# Reviewing a minibinder against a phage Holliday junction resolvase

A glutamine near the end of the target's last helix stood out at this site, because every helix of the starting binder reached it. The target was a Holliday junction resolvase from Caudoviricetes, possibly a single domain of it, and the binder had 85 residues. All structures and outcomes here were model predictions, untested by experiment.

Target: MADAKSELYEIERLGATPVKNSGRGFHKGDAILRTDEDDPETGYFTVDVKEYATSFGVSIKTWTKLQSDAKANSTEPMFKICLGDDEDTRIRVVAMSEKVFLDMWEVYKCQMNT

Starting binder: SEEMRKAEKIAENATRQVEDHNLPESAYREVRKRVEAYLRVKERGELTEEDMEELPRRHMNSVMAIWKALKEQREERERRGGGGQ

That glutamine, Gln111, shared its helix with Met104, Val107, Tyr108 and Met112. Alongside lay the target's strand residues Tyr44 and Phe45 and a loop carrying Thr35. Each variant was compared with the current lead, initially the starting binder. Substitutions always refer to the binder.

## Lys9Arg + Tyr28Arg + His59Gln

Lys9, in helix 1, rested on target Thr114, while Tyr28 in helix 2 had no lasting contact. His59, in helix 3, lay against target Tyr108 and hydrogen-bonded to Gln111. Computed binding went up, and this variant became the current lead, with all three substitutions carried forward. Arg9 and Gln59 only grazed Thr114 and Tyr108, respectively, and Arg28 made no steady contact, so the contacts did not explain the gain.

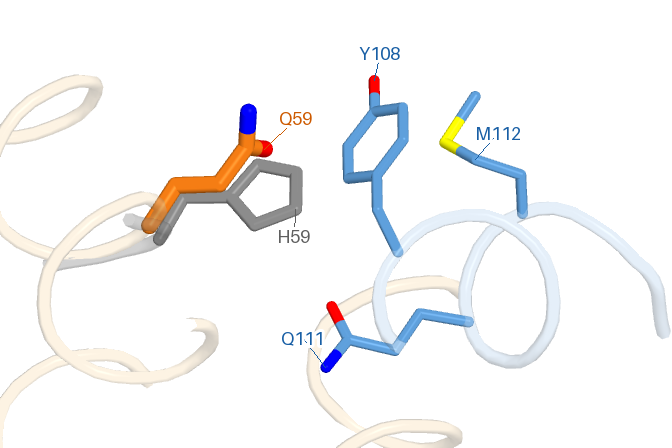
His59Gln with target Tyr108, Gln111 and Met112, showing the old side chain in gray, the new in orange and the target's residues in blue. These views use one predicted model apiece and draw its polar contacts as dashes; the discussion ignores those that don't recur across predictions.

## Val41Ala + Glu76Arg

Neither the binder's Val41 (helix 2) nor its Glu76 (helix 3) touched the target consistently. The variant scored far below the current lead, and the model could not place it reliably. With no direct contact at stake, an effect on the binder's own fold or charge was possible.

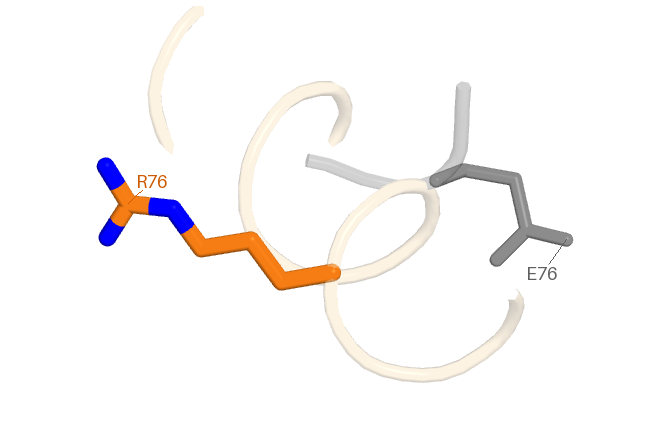
Glu76Arg laid onto the current lead's pose, with no target residue near enough to draw.

## Met64Trp + Lys68Ile

In helix 3, Met64 nestled against target Leu33, Tyr44 and Phe45. Lys68 lay along Tyr44 and hydrogen-bonded to the target backbone at Gly43 and Ser74. Predicted binding was greatly reduced. Trp64 traded Tyr44 for target Met104, while Ile68 touched Thr35 and Tyr44 but had no side-chain donor for the backbone. Both the added bulk and the missing hydrogen bonds may have hurt.

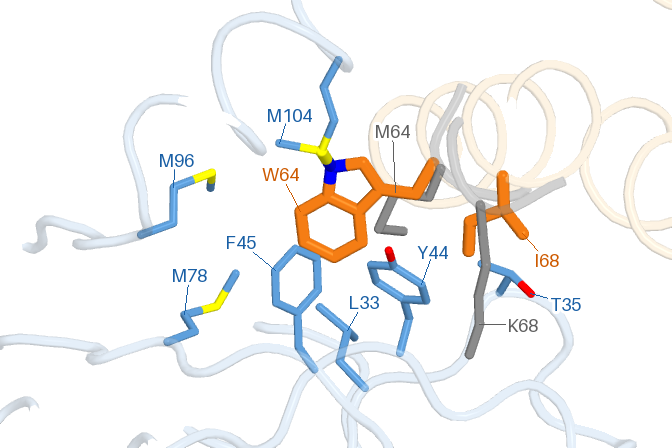
Met64Trp + Lys68Ile among target residues including Leu33, Tyr44, Phe45 and Met104.

## Val63Tyr + Lys68Arg

Val63 in helix 3 sat against target Met104, Val107 and Tyr108, while Lys68 held the backbone at Gly43 and Ser74. The pair came out far behind in the prediction. Tyr63 reached Tyr108 and Gln111 but left Met104 and Val107, and Arg68 bonded to target Glu41 in place of Ser74. A large ring may have fitted poorly where valine had sat, and retaining the positive charge at 68 did not save the variant.

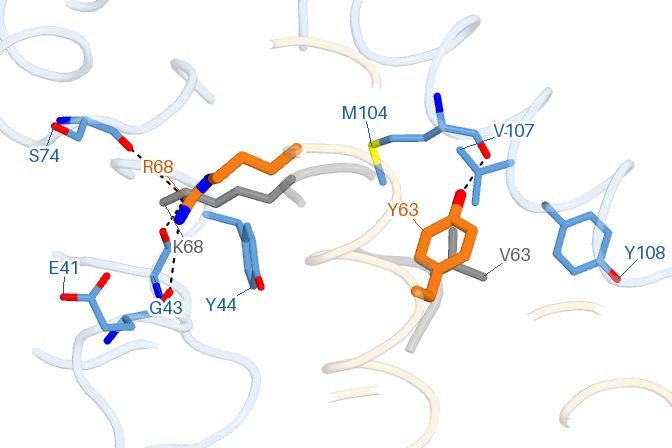
Val63Tyr + Lys68Arg with target residues including Glu41, Gly43, Tyr44 and Tyr108.

## Lys33Arg + Ala65Leu

Lys33 in helix 2 had no regular partner, and Ala65 in helix 3 just brushed target Tyr44. By the model, this variant was much less likely to bind, and no dependable pose emerged. Crowding by leucine seemed a likelier cause than the conservative arginine, though neither was tried alone.

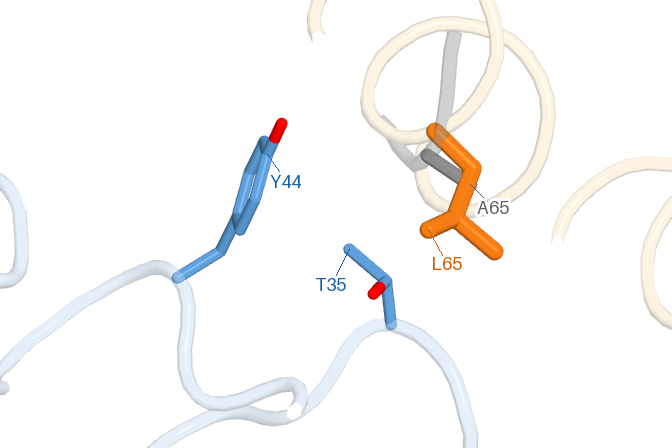
Ala65Leu beside target Thr35 and Tyr44.

## Arg34Pro + Ala65Val + Arg74Trp

Arg34 in helix 2 hydrogen-bonded to target Gln111. In helix 3, Ala65 skimmed target Tyr44 and Arg74 sat near the like charge of target Lys99. Computed binding fell steeply. Pro34 and Trp74 found no steady partners, Val65 met target Thr35, and the binder's Arg29 and Glu30 lost their hold on that loop. Proline may have distorted helix 2, or valine displaced the loop, masking any benefit from removing the repulsion.

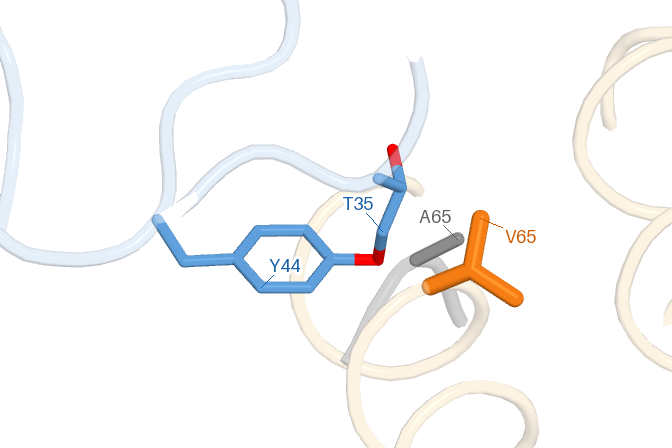
Ala65Val next to target Thr35 and Tyr44.

## Arg29Asn + Ala65Ile

Arg29 in helix 2 formed a salt bridge with target Asp39, and Ala65 was at the edge of target Tyr44. This variant scored well below the current lead. Short, neutral Asn29 lost the bridge. Ile65 pressed on target Thr35, which the binder's Glu30 no longer touched, suggesting competition for space at the loop.

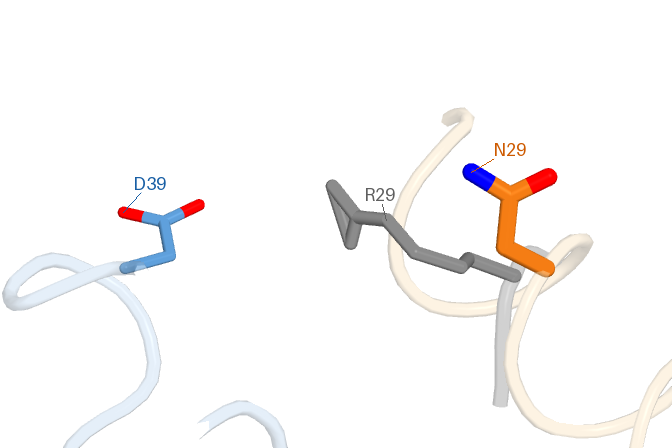
Arg29Asn near target Asp39.

## Met64Phe + Ala65Val

Met64 lay on target Leu33, Tyr44 and Phe45, with Ala65 lightly touching Tyr44. Predicted binding dropped sharply. Phe64 exchanged Leu33 for target Met104, and Val65 met Thr35. Hydrogen bonds from the binder's Glu30 to Thr35 and from its Lys68 to Ser74 disappeared, perhaps because the larger side chains shifted helix 3.

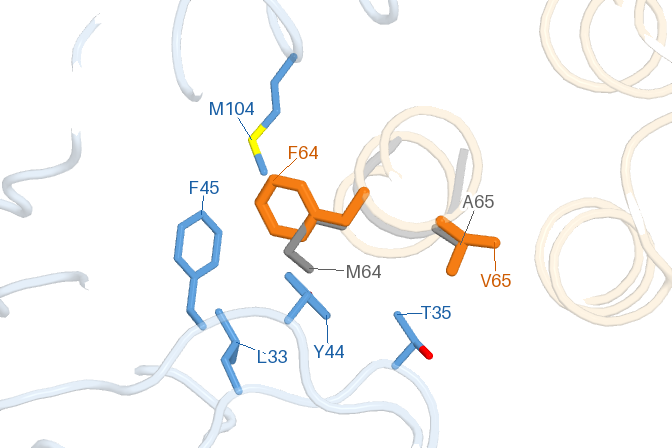
Met64Phe + Ala65Val with target Leu33, Thr35, Tyr44, Phe45 and Met104.

## Met60Phe + Trp67Tyr

In helix 3, Met60 grazed target Met104, whereas Trp67 spanned the target's Tyr44, Phe45, Glu76, Val100, Asp103 and Met104. The variant finished far behind in the prediction. Phe60 settled onto Met104, but Tyr67 kept only Val100, Asp103 and Met104. The smaller ring apparently could not bridge the target's helix and strands as the indole had.

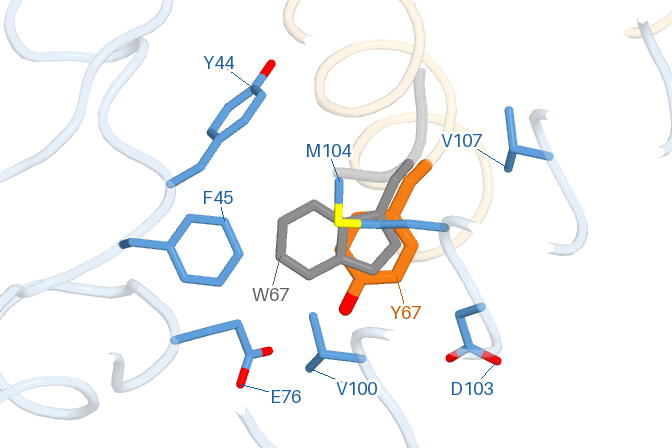
Trp67Tyr amid target residues including Tyr44, Phe45, Val100 and Met104.

## Arg57Leu + Ala65Ser + Lys68Met

Arg57 in helix 3 skirted the target's Arg13, Leu14 and Gly15. Ala65 and Lys68 flanked target Tyr44, the lysine also bonding to Gly43 and Ser74. The model judged this variant far less likely to bind and gave it no trustworthy pose. Methionine lacks lysine's amino group, which offered one plausible explanation.

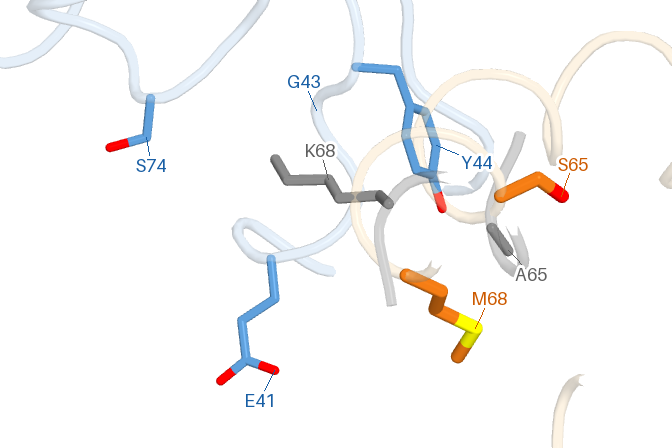
Ala65Ser + Lys68Met laid onto the current lead's pose, near target Glu41, Gly43, Tyr44 and Ser74.

## Arg34Glu + Lys71Tyr

Arg34 donated a hydrogen bond to target Gln111, and Lys71 in helix 3 made slight contact with target Glu76. Predicted binding was essentially unchanged, and the current lead stayed. Glu34 hardly reached Gln111 and Tyr71 had no steady partner. The binder's Gln59 now bonded to Gln111, and its Asn13 to the backbone of Cys110 and Asn113, possibly compensating.

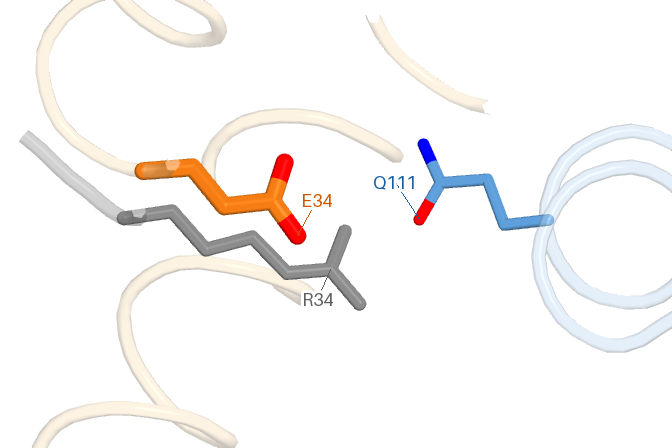
Arg34Glu beside target Gln111.

## Met64Phe + Lys71Tyr

Met64 occupied the patch of target Leu33, Tyr44 and Phe45, while Lys71 brushed target Glu76. Computed binding went down a long way. Phe64 kept those partners and added target Thr35 and Met104, but the binder's Lys68 lost Ser74. Because Lys71Tyr had been tolerated in the previous variant, suspicion fell on phenylalanine: touching more of the target need not mean fitting it better.

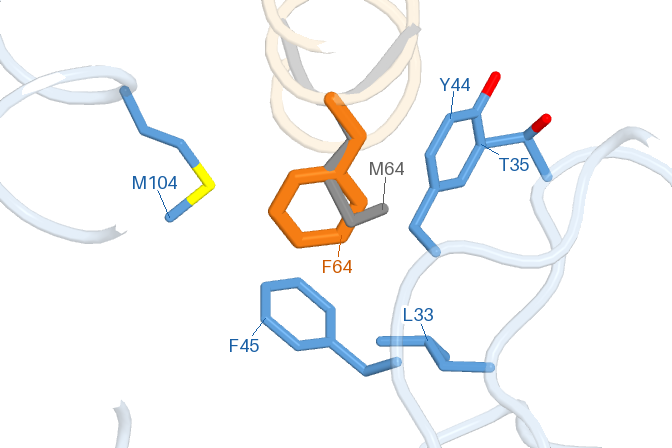
Met64Phe with target Leu33, Thr35, Tyr44, Phe45 and Met104.

## Asn13Asp + Met60Gln

Asn13 in helix 1 lay against target Gln111 and hydrogen-bonded to its backbone, and Met60 lightly touched target Met104. The variant scored far below the current lead, with its placement uncertain. Aspartate cannot donate a side-chain hydrogen bond and would tend to repel the carbonyls at a helix end, although Gln60 may also have contributed.

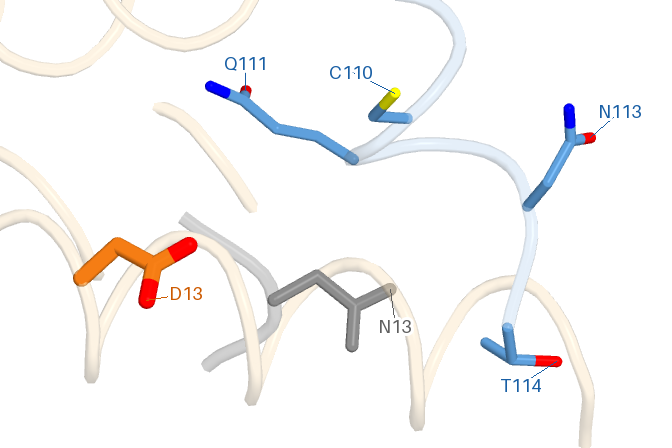
Asn13Asp laid onto the current lead's pose, near target Cys110, Gln111, Asn113 and Thr114.

## Glu30Ile + Asn61Glu + Leu70Phe

Glu30 (helix 2) and Asn61 (helix 3) both rested on target Thr35, the glutamate through a hydrogen bond as well. Leu70 (helix 3) skimmed target Val107. Predicted binding was reduced. Ile30 lost the bond, Glu61 stayed on Thr35, and Phe70 leaned on Val107. The extra packing perhaps failed to offset the lost bond and a negative charge near an acidic loop.

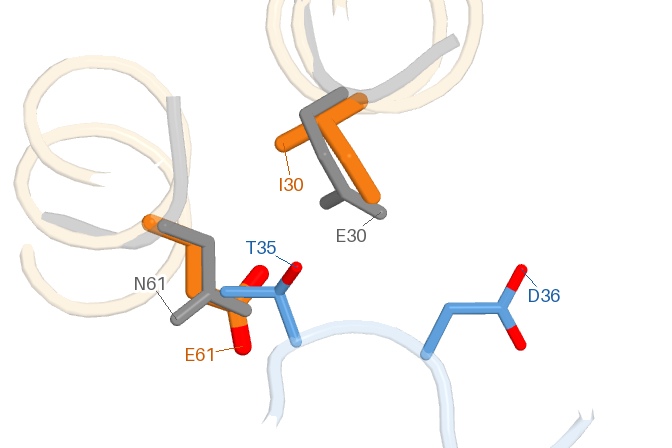
Glu30Ile + Asn61Glu beside target Thr35 and Asp36.

## Lys6Leu + Arg34Tyr

Lys6 in helix 1 scarcely reached target Met112, and Arg34 hydrogen-bonded to target Gln111. This variant came out ahead in the prediction and became the current lead, with both substitutions carried forward. Leu6 packed against Met112, while Tyr34 made no lasting contact. The binder's Arg9 gained target Asn113, and its Asn13 added backbone bonds to Cys110 and Asn113. Leucine against methionine was a plausible hydrophobic gain, though it was not isolated.

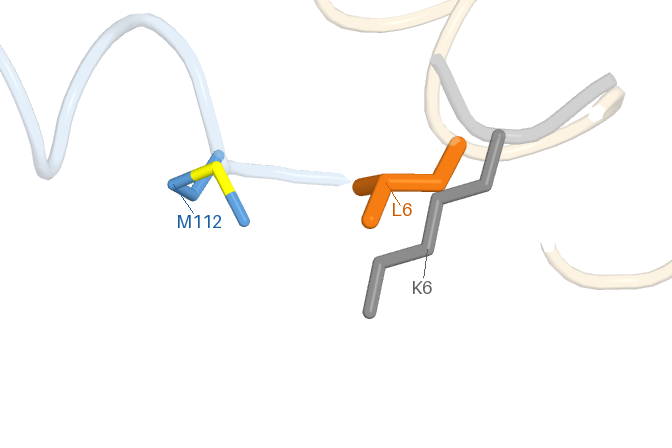
Lys6Leu beside target Met112.

## Gln59Leu + Lys68Gln + Leu70Trp

In the current lead, Gln59 lay on target Tyr108 and bonded to Gln111, Lys68 held target Gly43 and Ser74, and Leu70 grazed target Val107. Computed binding went down heavily. Leu59, Gln68 and Trp70 all packed against the target, but the hydrogen bonds from 59 and 68 were gone, as was the bond from binder Gln17 to Val107. Packing seemed a poor replacement for those polar links.

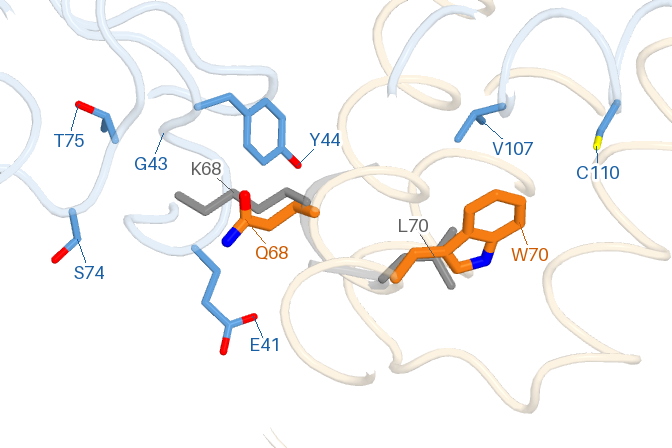
Lys68Gln + Leu70Trp with target residues including Gly43, Tyr44, Ser74 and Val107.

## Leu6Glu + Ile10Phe

In helix 1, Leu6 and Ile10 both covered target Met112, and Ile10 also touched Gln111. By the model, the variant was less likely to bind. Glu6 and Phe10 kept the same partners, but binder Asn13 lost its bond to Cys110. A carboxylate probably suited the methionine poorly, and the ring may have nudged the helix.

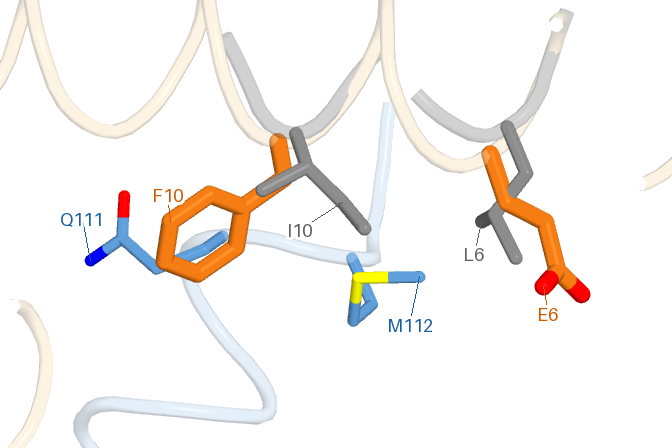
Leu6Glu + Ile10Phe against target Gln111 and Met112.

## Ala65Gly + Ile66Met + Lys71Ile

In the current lead's helix 3, Ala65 rested on target Tyr44, Ile66 sat on Val107, and Lys71 formed a salt bridge with target Glu76. The variant scored below that design. Gly65 loosened from Tyr44, Met66 stayed on Val107, and Ile71 only brushed target Asp103. Binder Gln17 also lost its bonds to Val107 and Gln111. Glycine may have weakened the helix, while the earlier tolerance of Lys71Tyr argued against blaming the salt bridge alone.

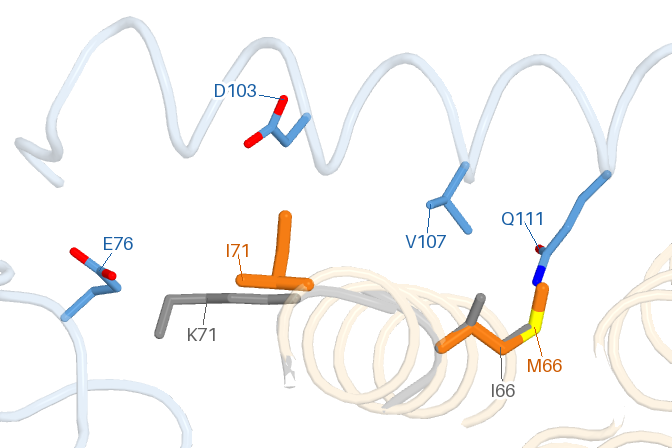
Ile66Met + Lys71Ile with target Glu76, Asp103, Val107 and Gln111.

## Leu6Asp + Val63Ala + Met64Asp

Leu6 covered target Met112, Val63 met target Met104, Val107 and Tyr108, and Met64 lay on target Tyr44 and Phe45. Predicted binding was severely reduced, and the model settled on no clear pose. Placing carboxylates against nonpolar surfaces while trimming the valine probably dismantled much of the hydrophobic interface.

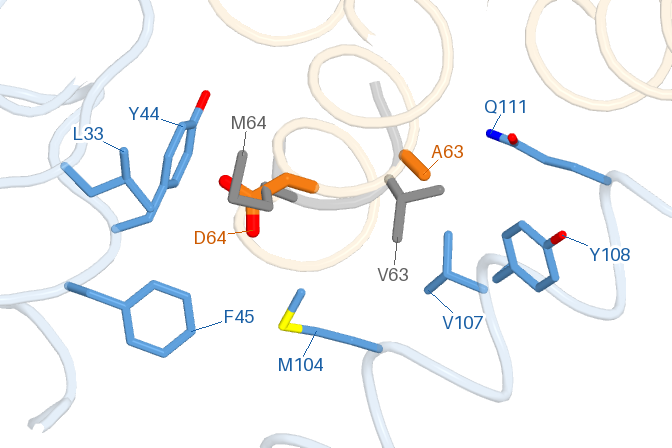
Val63Ala + Met64Asp laid onto the current lead's pose, near target residues including Tyr44, Phe45, Met104 and Val107.

## The final design and what the target favored

The best design carried Lys6Leu + Lys9Arg + Tyr28Arg + Arg34Tyr + His59Gln. Its predicted binding was far better than the starting binder's, and its interface was modelled with confidence.

Final binder: SEEMRLAERIAENATRQVEDHNLPESARREVRKYVEAYLRVKERGELTEEDMEELPRRQMNSVMAIWKALKEQREERERRGGGGQ

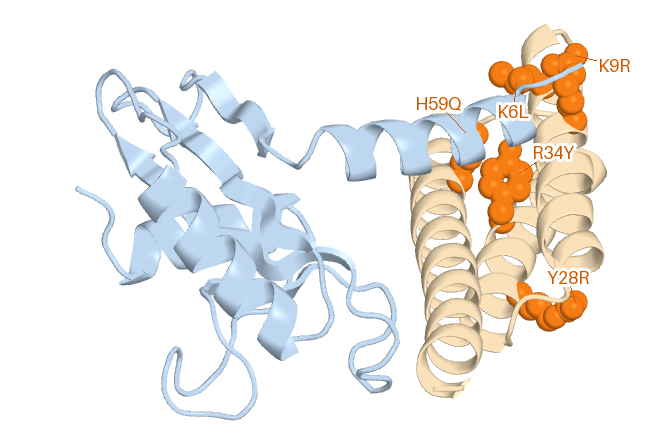
The whole final complex, with the target pale blue, the binder pale orange and the side chains that differ from the start as orange spheres.

Since substitutions always came in groups, the preferences at single positions remained inferences. The predictions favored a closely fitted hydrophobic core on binder helix 3: a broad tryptophan at 67 between the target's helix and strands, a flexible methionine at 64 on Tyr44 and Phase-matched neighbour Phe45, a compact valine at 63, and alanine at 65. On helix 1, they favored aliphatic side chains at 6 and 10 over target Met112.

Around that core, the model favored hydrogen-bond donors facing the target backbone, namely binder Asn13 and Gln17 at the helix end and Lys68 at Gly43 and Ser74. Binder Arg29 and Glu30 held the target's Thr35 loop, while positions 34 and 71 appeared more forgiving. The predictions argued against rings at 63 or 64, anything other than alanine among the residues tried at 65, a smaller ring at 67, replacing Lys68, and acidic side chains at 6, 13 or 64.